# Fitting a minibinder to a MarR family regulator

A protein surface that mixes oily and polar groups asks two things of a binder: cover the hydrocarbon, and offer a partner to any polar group that loses its water. This site was such a mixture, with leucine, methionine, phenylalanine and alanine lying among hydroxyl groups and a few charges. It belonged to a DNA-binding MarR family transcriptional regulator from Pseudorhizobium flavum.

The target sequence, possibly one domain of the protein: MPDDVRISGPVMLVLSALGATRNGICGNEILLTTGLDSGSLDPVLTQLERDGWVESDWEDIDPSELERPKRRLYALSDLGRSKTEQLLANLFQFAG

The starting design, a 63-residue helical minibinder: HRRLTPAEREHRREMRANARLAEKALRFTKRVYEAAKGDPEKREDLERKMEILRRLIRVWRSQ

Here is the predicted structure of the unmutated complex.
Amino acid sequence: MPDDVRISGPVMLVLSALGATRNGICGNEILLTTGLDSGSLDPVLTQLERDGWVESDWEDIDPSELERPKRRLYALSDLGRSKTEQLLANLFQFAG
Amino acid sequence: HRRLTPAEREHRREMRANARLAEKALRFTKRVYEAAKGDPEKREDLERKMEILRRLIRVWRSQ
């Protein structure tokens, strides 16, 4: 369980950030709440998206109303959310 | 008590590194939480994240 090298600490932090929100969050918000640098975050998101755990799409907002460019939002897929909840539950059954 | 094997030392080192990362993430999340005044839905999400982080820290520090 915690010994699975495919689920590293940085991966768990990214999954936790995504699992804590009902909506998608942009990459900068993930960086701001994990403390990871972009060089560490990008590979994690790429692999999670490749595995089908994470999905991403552009904000559905009219850019002329926001005075900023659209951001790419990331969220757990149904599979990713189920897997993340399972991983956290397993880890937490040993926590005091 | 008994000495740790090389694999056990590596695992403990990894768990300590994970705990330090989670502690850093908790500090950053608290700052984002404080900056999110007036957005109760975002604050609620951040509170959940902070609770998860506190529990991860406890687990990883117990190694």
């Amino acid at each position: 369980m915690p010994d699975d090298v495919r689920i590293s600490g940085p991966v768990m932090l990214v999954l936790s950030a995504l699992g804590a929100t009902r909506n998608g969050i942009c990459g900068n918000e993930i960086l701001l709440t994990t403390g990871l640098d972009s060089g560490s975050l990008d590979p994690v998101l790429t692999q999670l998206e490749r595995d089908g755990w994470v999905e991403s799409d552009w904000e559905d907002i009219d850019p002329s109303e926001l005075e900023r460019p659209k951001r790419r939002l990331y969220a757990l897929s149904d599979l990713g959310r189920s897997k993340t909840e399972q991983l956290l539950a397993n880890l937490f059954q040993f926590a005091g | 008590h008994r000495r740790l094997t090389p694999a056990e030392r590596e695992h403990r080192r990894e768990m300590r590194a994970n705990a330090r990362l989670a502690e850093k993430a908790l500090r950053f999340t608290k700052r984002v939480y404080e900056a999110a005044k007036g957005d109760p839905e975002k604050r609620e999400d951040l509170e959940r994240k902070m609770e998860i982080l506190r529990r991860l820290i406890r687990v990883w520090r117990s190694q």

Every structure and outcome here came from computation, and none was measured in an assay. Each variant carried one swap in the binder and was compared with the parent, the best design up to that point. The first parent was the starting design, which could not be placed on the target with confidence.

1. Ala25→Met, in the binder's first helix, was predicted to do essentially nothing to binding. Neither the alanine design nor its longer, more flexible methionine counterpart had a reliable pose, so there were no contacts to compare. The starting design remained the parent.

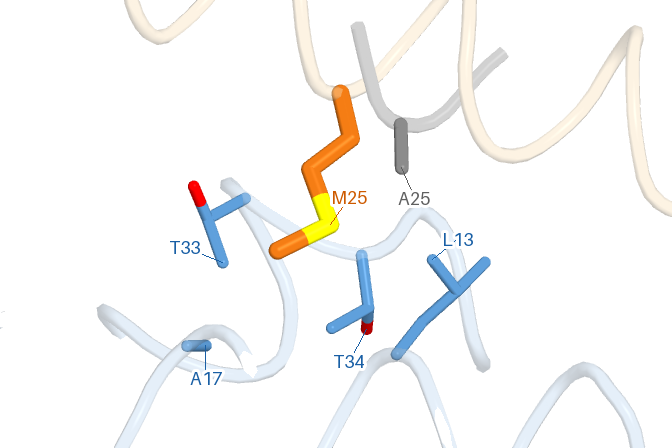
Ala25→Met near target Leu13, Ala17, Thr33 and Thr34, with the old side chain gray, the new one orange and target residues blue. Only one of the repeated predictions is pictured each time, with dashes for its possible hydrogen bonds; the text follows the consensus of the predictions, so the two can differ.

2. The modelled interface with Ala25→Leu was likely worse than the parent's. Leucine branches where methionine does not, but with the binder's placement still uncertain, no contact explained why they fared differently. Ala25 stayed.

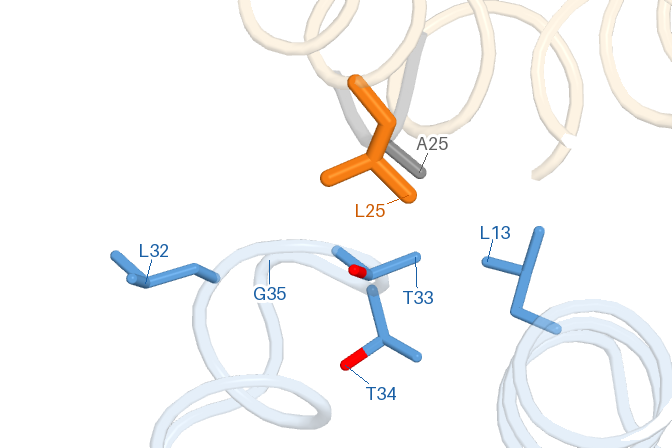
Ala25→Leu with target Leu13, Leu32, Thr33, Thr34 and Gly35.

3. Arg48→Lys, in the second helix, left the design a weaker predicted binder. The swap kept the positive charge but gave up arginine's flat guanidinium group, which can donate several hydrogen bonds. Neither design had a dependable pose to show whether that mattered, and the swap was dropped.

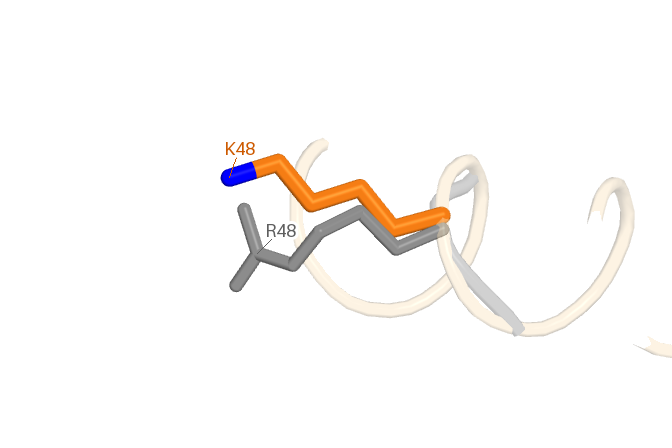
Arg48→Lys, with the old binder laid onto the new pose and no target residue near enough to draw.

4. For His11→Tyr, in the first helix, the prediction was enhanced binding. The binder now had a credible pose, yet Tyr11 held no consistent contact with the target, so its contacts did not explain the gain. This variant became the parent.

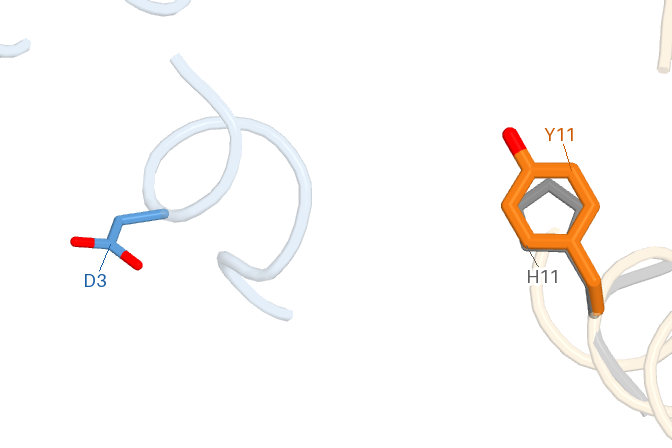
His11→Tyr with target Asp3.

5. With Leu21→Ala, the computed interface likely fell short of the parent's. Leu21, in the first helix, had rested against target Pro10, and cutting it back to a methyl group left the binder without a trustworthy pose. That alone did not establish the lost contact as the cause. The parent was unchanged.

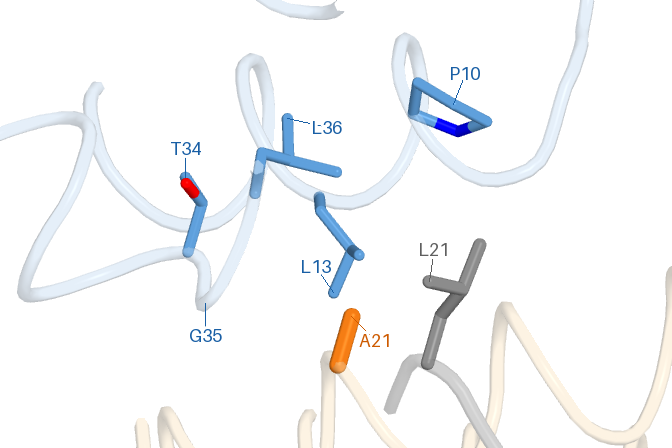
Leu21→Ala with target Pro10, Leu13, Thr34, Gly35 and Leu36.

6. Ala22→Val made for a weaker binder in the prediction. Ala22, also in the first helix, had only grazed target Leu13, and with valine the pose became uncertain. Valine is bulkier and branches next to the backbone, which suits helices poorly, so either crowding or a less stable helix could have been responsible. Alanine was kept.

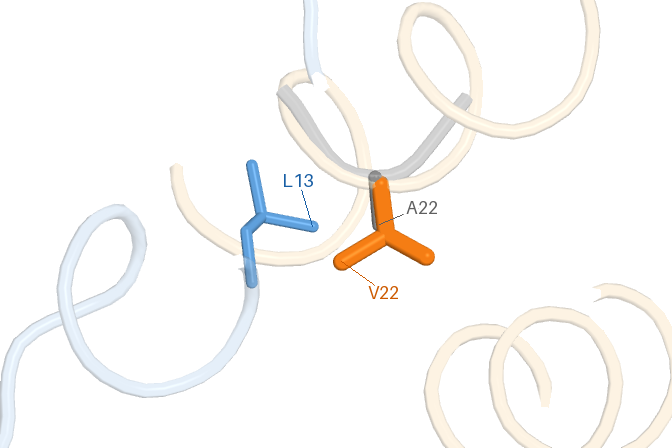
Ala22→Val with target Leu13.

7. Leu21→Gly was predicted to enhance binding greatly. Where leucine had leaned on target Pro10, glycine just brushed target Leu13 and Thr34. Elsewhere, binder Glu14 gained a salt bridge to target Arg6, and binder Leu56 settled against target Met12. Glycine usually costs a helix some stability, but removing the side chain entirely may have allowed a seating that even alanine's methyl group obstructed. Gly21 joined Tyr11 in the new parent.

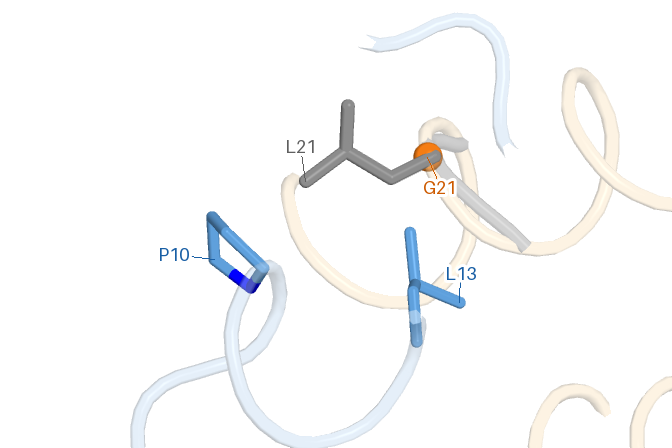
Leu21→Gly with target Pro10 and Leu13.

8. The predicted interface for Arg48→Tyr was likely far worse than the parent's. Arg48 had donated a hydrogen bond to the backbone of target Ala20, and the tyrosine variant could not be placed reliably. A stiff, neutral ring probably could not reproduce arginine's reach and bonding geometry. The swap was discarded.

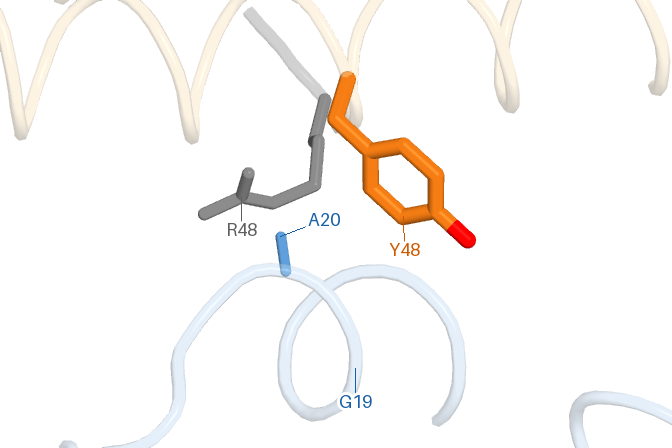
Arg48→Tyr with target Gly19 and Ala20.

9. Phe28→Leu, in the first helix, yielded a stronger predicted binder. Phenylalanine had lain across target Leu32, Thr33 and Gly35, whereas leucine met only Thr33. Binder Lys24 also lost its packing against target Gly35 and its hydrogen bond to that residue's backbone. These losses did not explain the improvement, though a smaller hydrophobic side chain may have fitted more comfortably. Leu28 was carried forward.

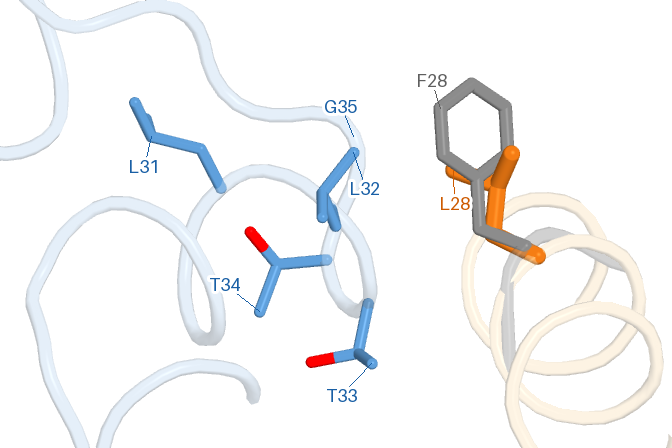
Phe28→Leu with target Leu31, Leu32, Thr33, Thr34 and Gly35.

10. For Leu28→Asp, the prediction was sharply reduced binding. Leucine's contact with target Thr33 gave way to an unresolved pose. Both phenylalanine and leucine had supported a defined complex, which suggested that this position needed a nonpolar surface. A short carboxylate is costly to pull out of water without a partner. Leu28 stayed.

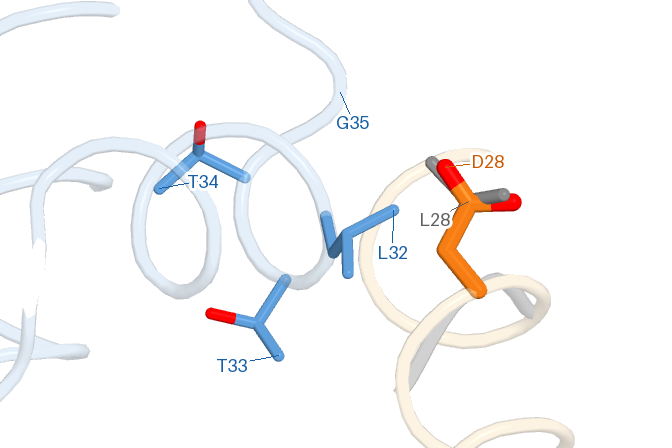
Leu28→Asp with target Leu32, Thr33, Thr34 and Gly35.

11. Leu56→Phe gave a modelled interface that was likely much poorer than the parent's. From the second helix, Leu56 had nestled against target Met12 and Phe92, and with phenylalanine no convincing pose emerged. Both side chains are hydrophobic, so the trouble was probably the size and shape of the rigid ring. The parent kept its leucine.

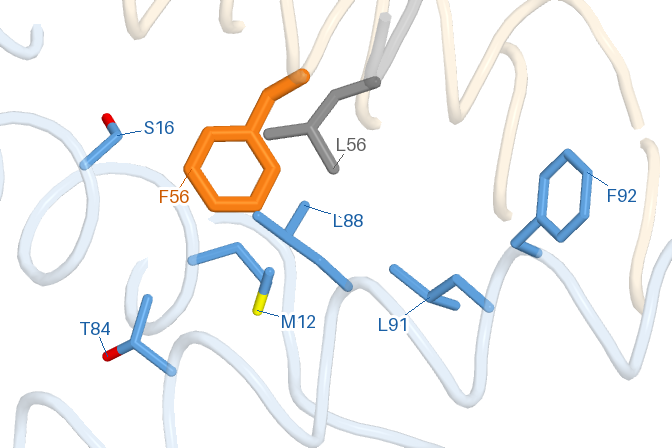
Leu56→Phe with target Met12, Ser16, Thr84, Leu88, Leu91 and Phe92.

12. Ala22→Glu left the design a far weaker binder, as computed. Alanine's light touch on target Leu13 was again replaced by an uncertain placement. Glutamate sits well in helices, so the simplest reading of this and the valine result was a shortage of room, perhaps worsened by putting a charge beside a leucine. The swap was not kept.

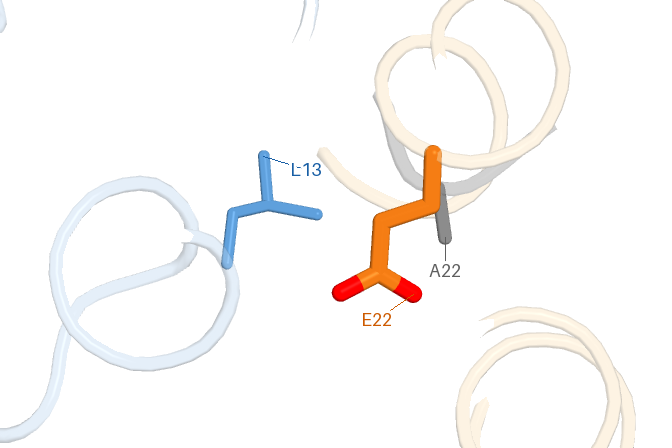
Ala22→Glu with target Leu13.

13. Arg55→Phe, in the second helix, was predicted to reduce binding. Arginine had lain against target Phe92, while the new ring reached target Leu88 and Leu91 as well, and binder Glu44 gained a salt bridge to target Arg22. However, binder Leu56 and Val59 both lost their hold on target Phe92. The ring seemed to win its contacts at its neighbors' expense, and Arg55 was retained.

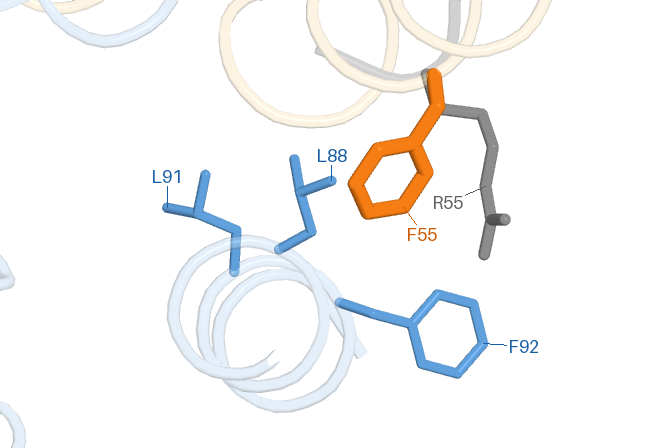
Arg55→Phe with target Leu88, Leu91 and Phe92.

14. With Trp60→Phe, the computed interface was likely worse than the parent's. Near the end of the second helix, tryptophan had covered target Gly9 and Met12, but phenylalanine found no lasting contact. A glycine leaves a shallow spot on a helix surface, and the smaller ring presumably could not span it as the broad indole had. Trp60 stayed.

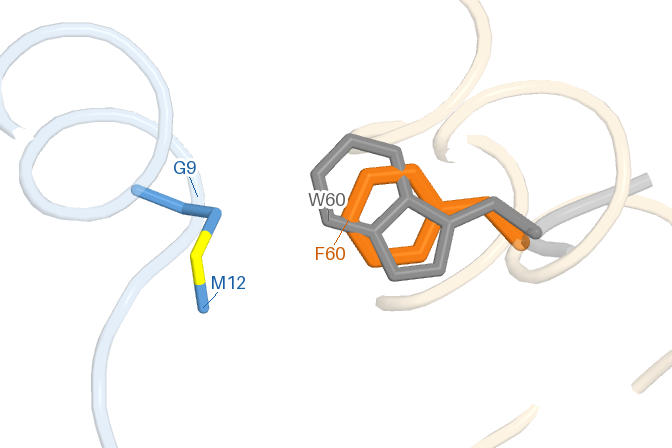
Trp60→Phe with target Gly9 and Met12.

15. Asn18→Ser, in the first helix, produced a weaker predicted binder. Asparagine had sat against target Gly9, which the shorter serine scarcely reached. Binder Trp60 also lost contact with that glycine, and binder Lys49 lost its hydrogen bond to the backbone of target Thr33. One shortened side chain may thus have shifted how both helices sat. The swap was dropped.

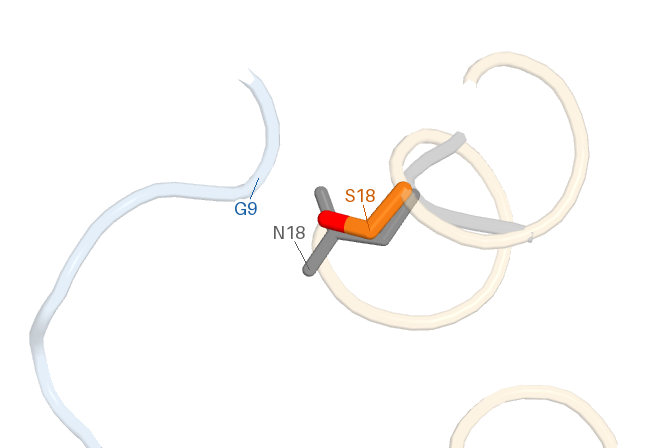
Asn18→Ser with target Gly9.

16. For Leu56→Gly, the prediction was a large loss of binding. Without the side chain that had met target Met12 and Phe92, the binder had no dependable pose. Glycine probably left a gap and may have loosened the helix. Together with the phenylalanine variant, this pointed to a roughly leucine-sized space, and Leu56 remained.

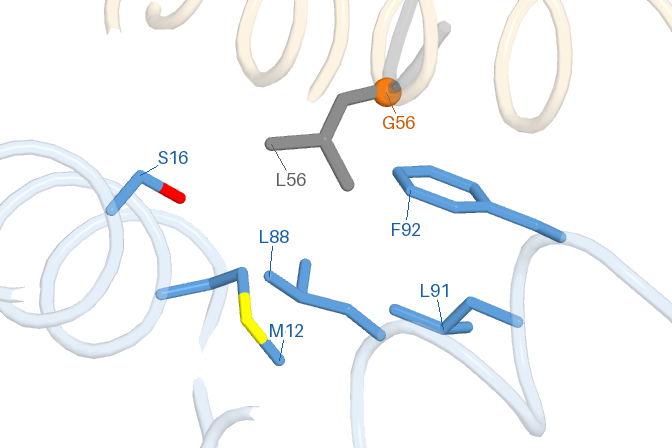
Leu56→Gly, with the variant laid onto the parent's pose beside target Met12, Ser16, Leu88, Leu91 and Phe92.

17. The modelled interface for Arg48→Ala was likely far worse than the parent's. Arginine had both pressed against target Ala20 and hydrogen-bonded to its backbone, whereas alanine made no persistent contact. Binder Leu28 also came away from target Thr33, and binder Glu41 lost its hydrogen bond to target Asn23. Since lysine and tyrosine had also fared worse, arginine's combination of length and hydrogen bonding appeared to matter more than charge or bulk alone. It was kept.

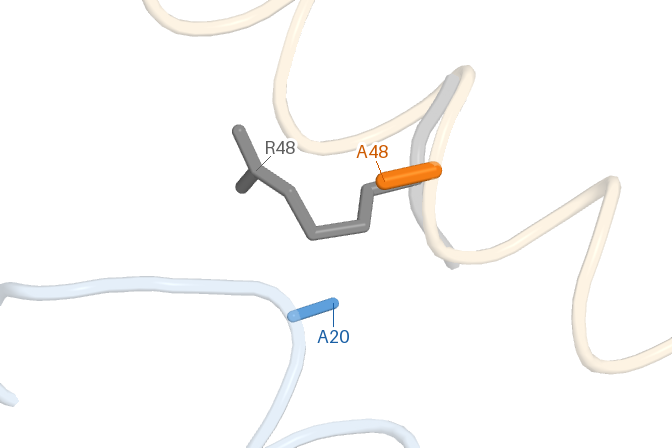
Arg48→Ala with target Ala20.

18. Lys49→Leu, in the second helix, left the design a stronger predicted binder. Lysine had stretched across target Ala17, Ala20 and Thr33, hydrogen-bonding to the threonine's side chain and backbone. Leucine gave up those bonds and tucked against target Ser16, Ala17 and Thr33. Meanwhile, binder Ala25 gained packing with target Leu13, as did binder Val32 with target Leu32. A compact, uncharged side chain probably suited these small, neutral residues better and let the first helix draw closer. The swap was carried forward.

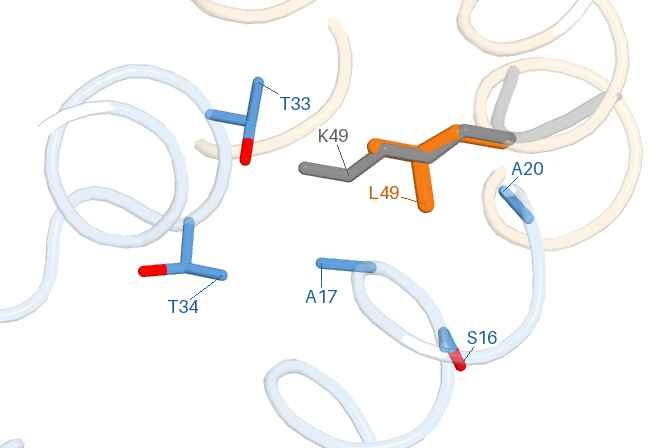
Lys49→Leu with target Ser16, Ala17, Ala20, Thr33 and Thr34.

The best design overall was His11→Tyr + Leu21→Gly + Phe28→Leu + Lys49→Leu. It was predicted to bind far better than the starting design, and its interface was modelled with confidence.

Its sequence: HRRLTPAEREYRREMRANARGAEKALRLTKRVYEAAKGDPEKREDLERLMEILRRLIRVWRSQ

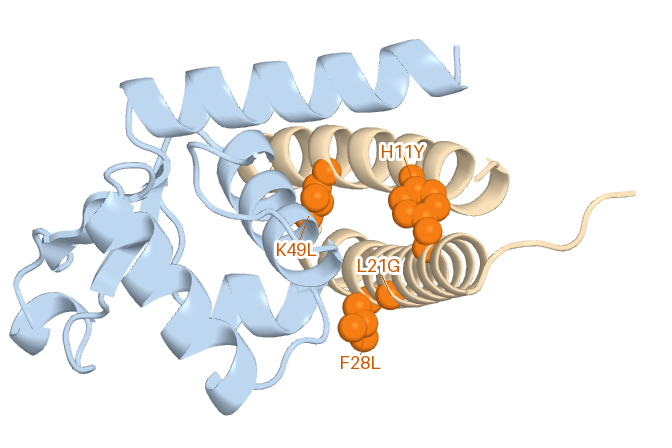
The whole final complex, with the target pale blue, the binder pale orange and the side chains that differ from the start as orange spheres.

The predictions favored a binder with closely fitted hydrophobic side chains on both helices. On the first, Ala25, Leu28 and Val32 together covered target Leu13 and the stretch from Leu32 to Thr34. On the second, Leu49 met target Ser16, Ala17 and Thr33. Binder Ile52, Arg55, Leu56 and Val59 shared the target patch of Met12, Leu88, Leu91, Phe92 and Ala95, and binder Trp60 laid its broad ring over target Gly9 and Met12.

Among the polar contacts, the case was strongest for arginine at binder position 48, bonded to the backbone of target Ala20 despite the like charge of target Arg22 nearby. Binder Lys24 and Thr29 bonded to the target backbone at Gly35 and Thr33, and binder Glu41, Lys42 and Asp45 paired with target Asn23, Glu29 and Thr21, respectively, though none of these was swapped. The predictions also preferred glycine at binder position 21, alanine at 22, asparagine at 18 and, for no evident reason, tyrosine at 11.

In the binder, they disfavored larger side chains at 22, aspartate at 28, any tested replacement of Arg48, phenylalanine at 55, a bulky ring or a missing side chain at 56, and a smaller ring at 60. Added contacts alone did not ensure better predicted binding, and the side chains that fared best seemed to fill their own space while letting their neighbors reach the target.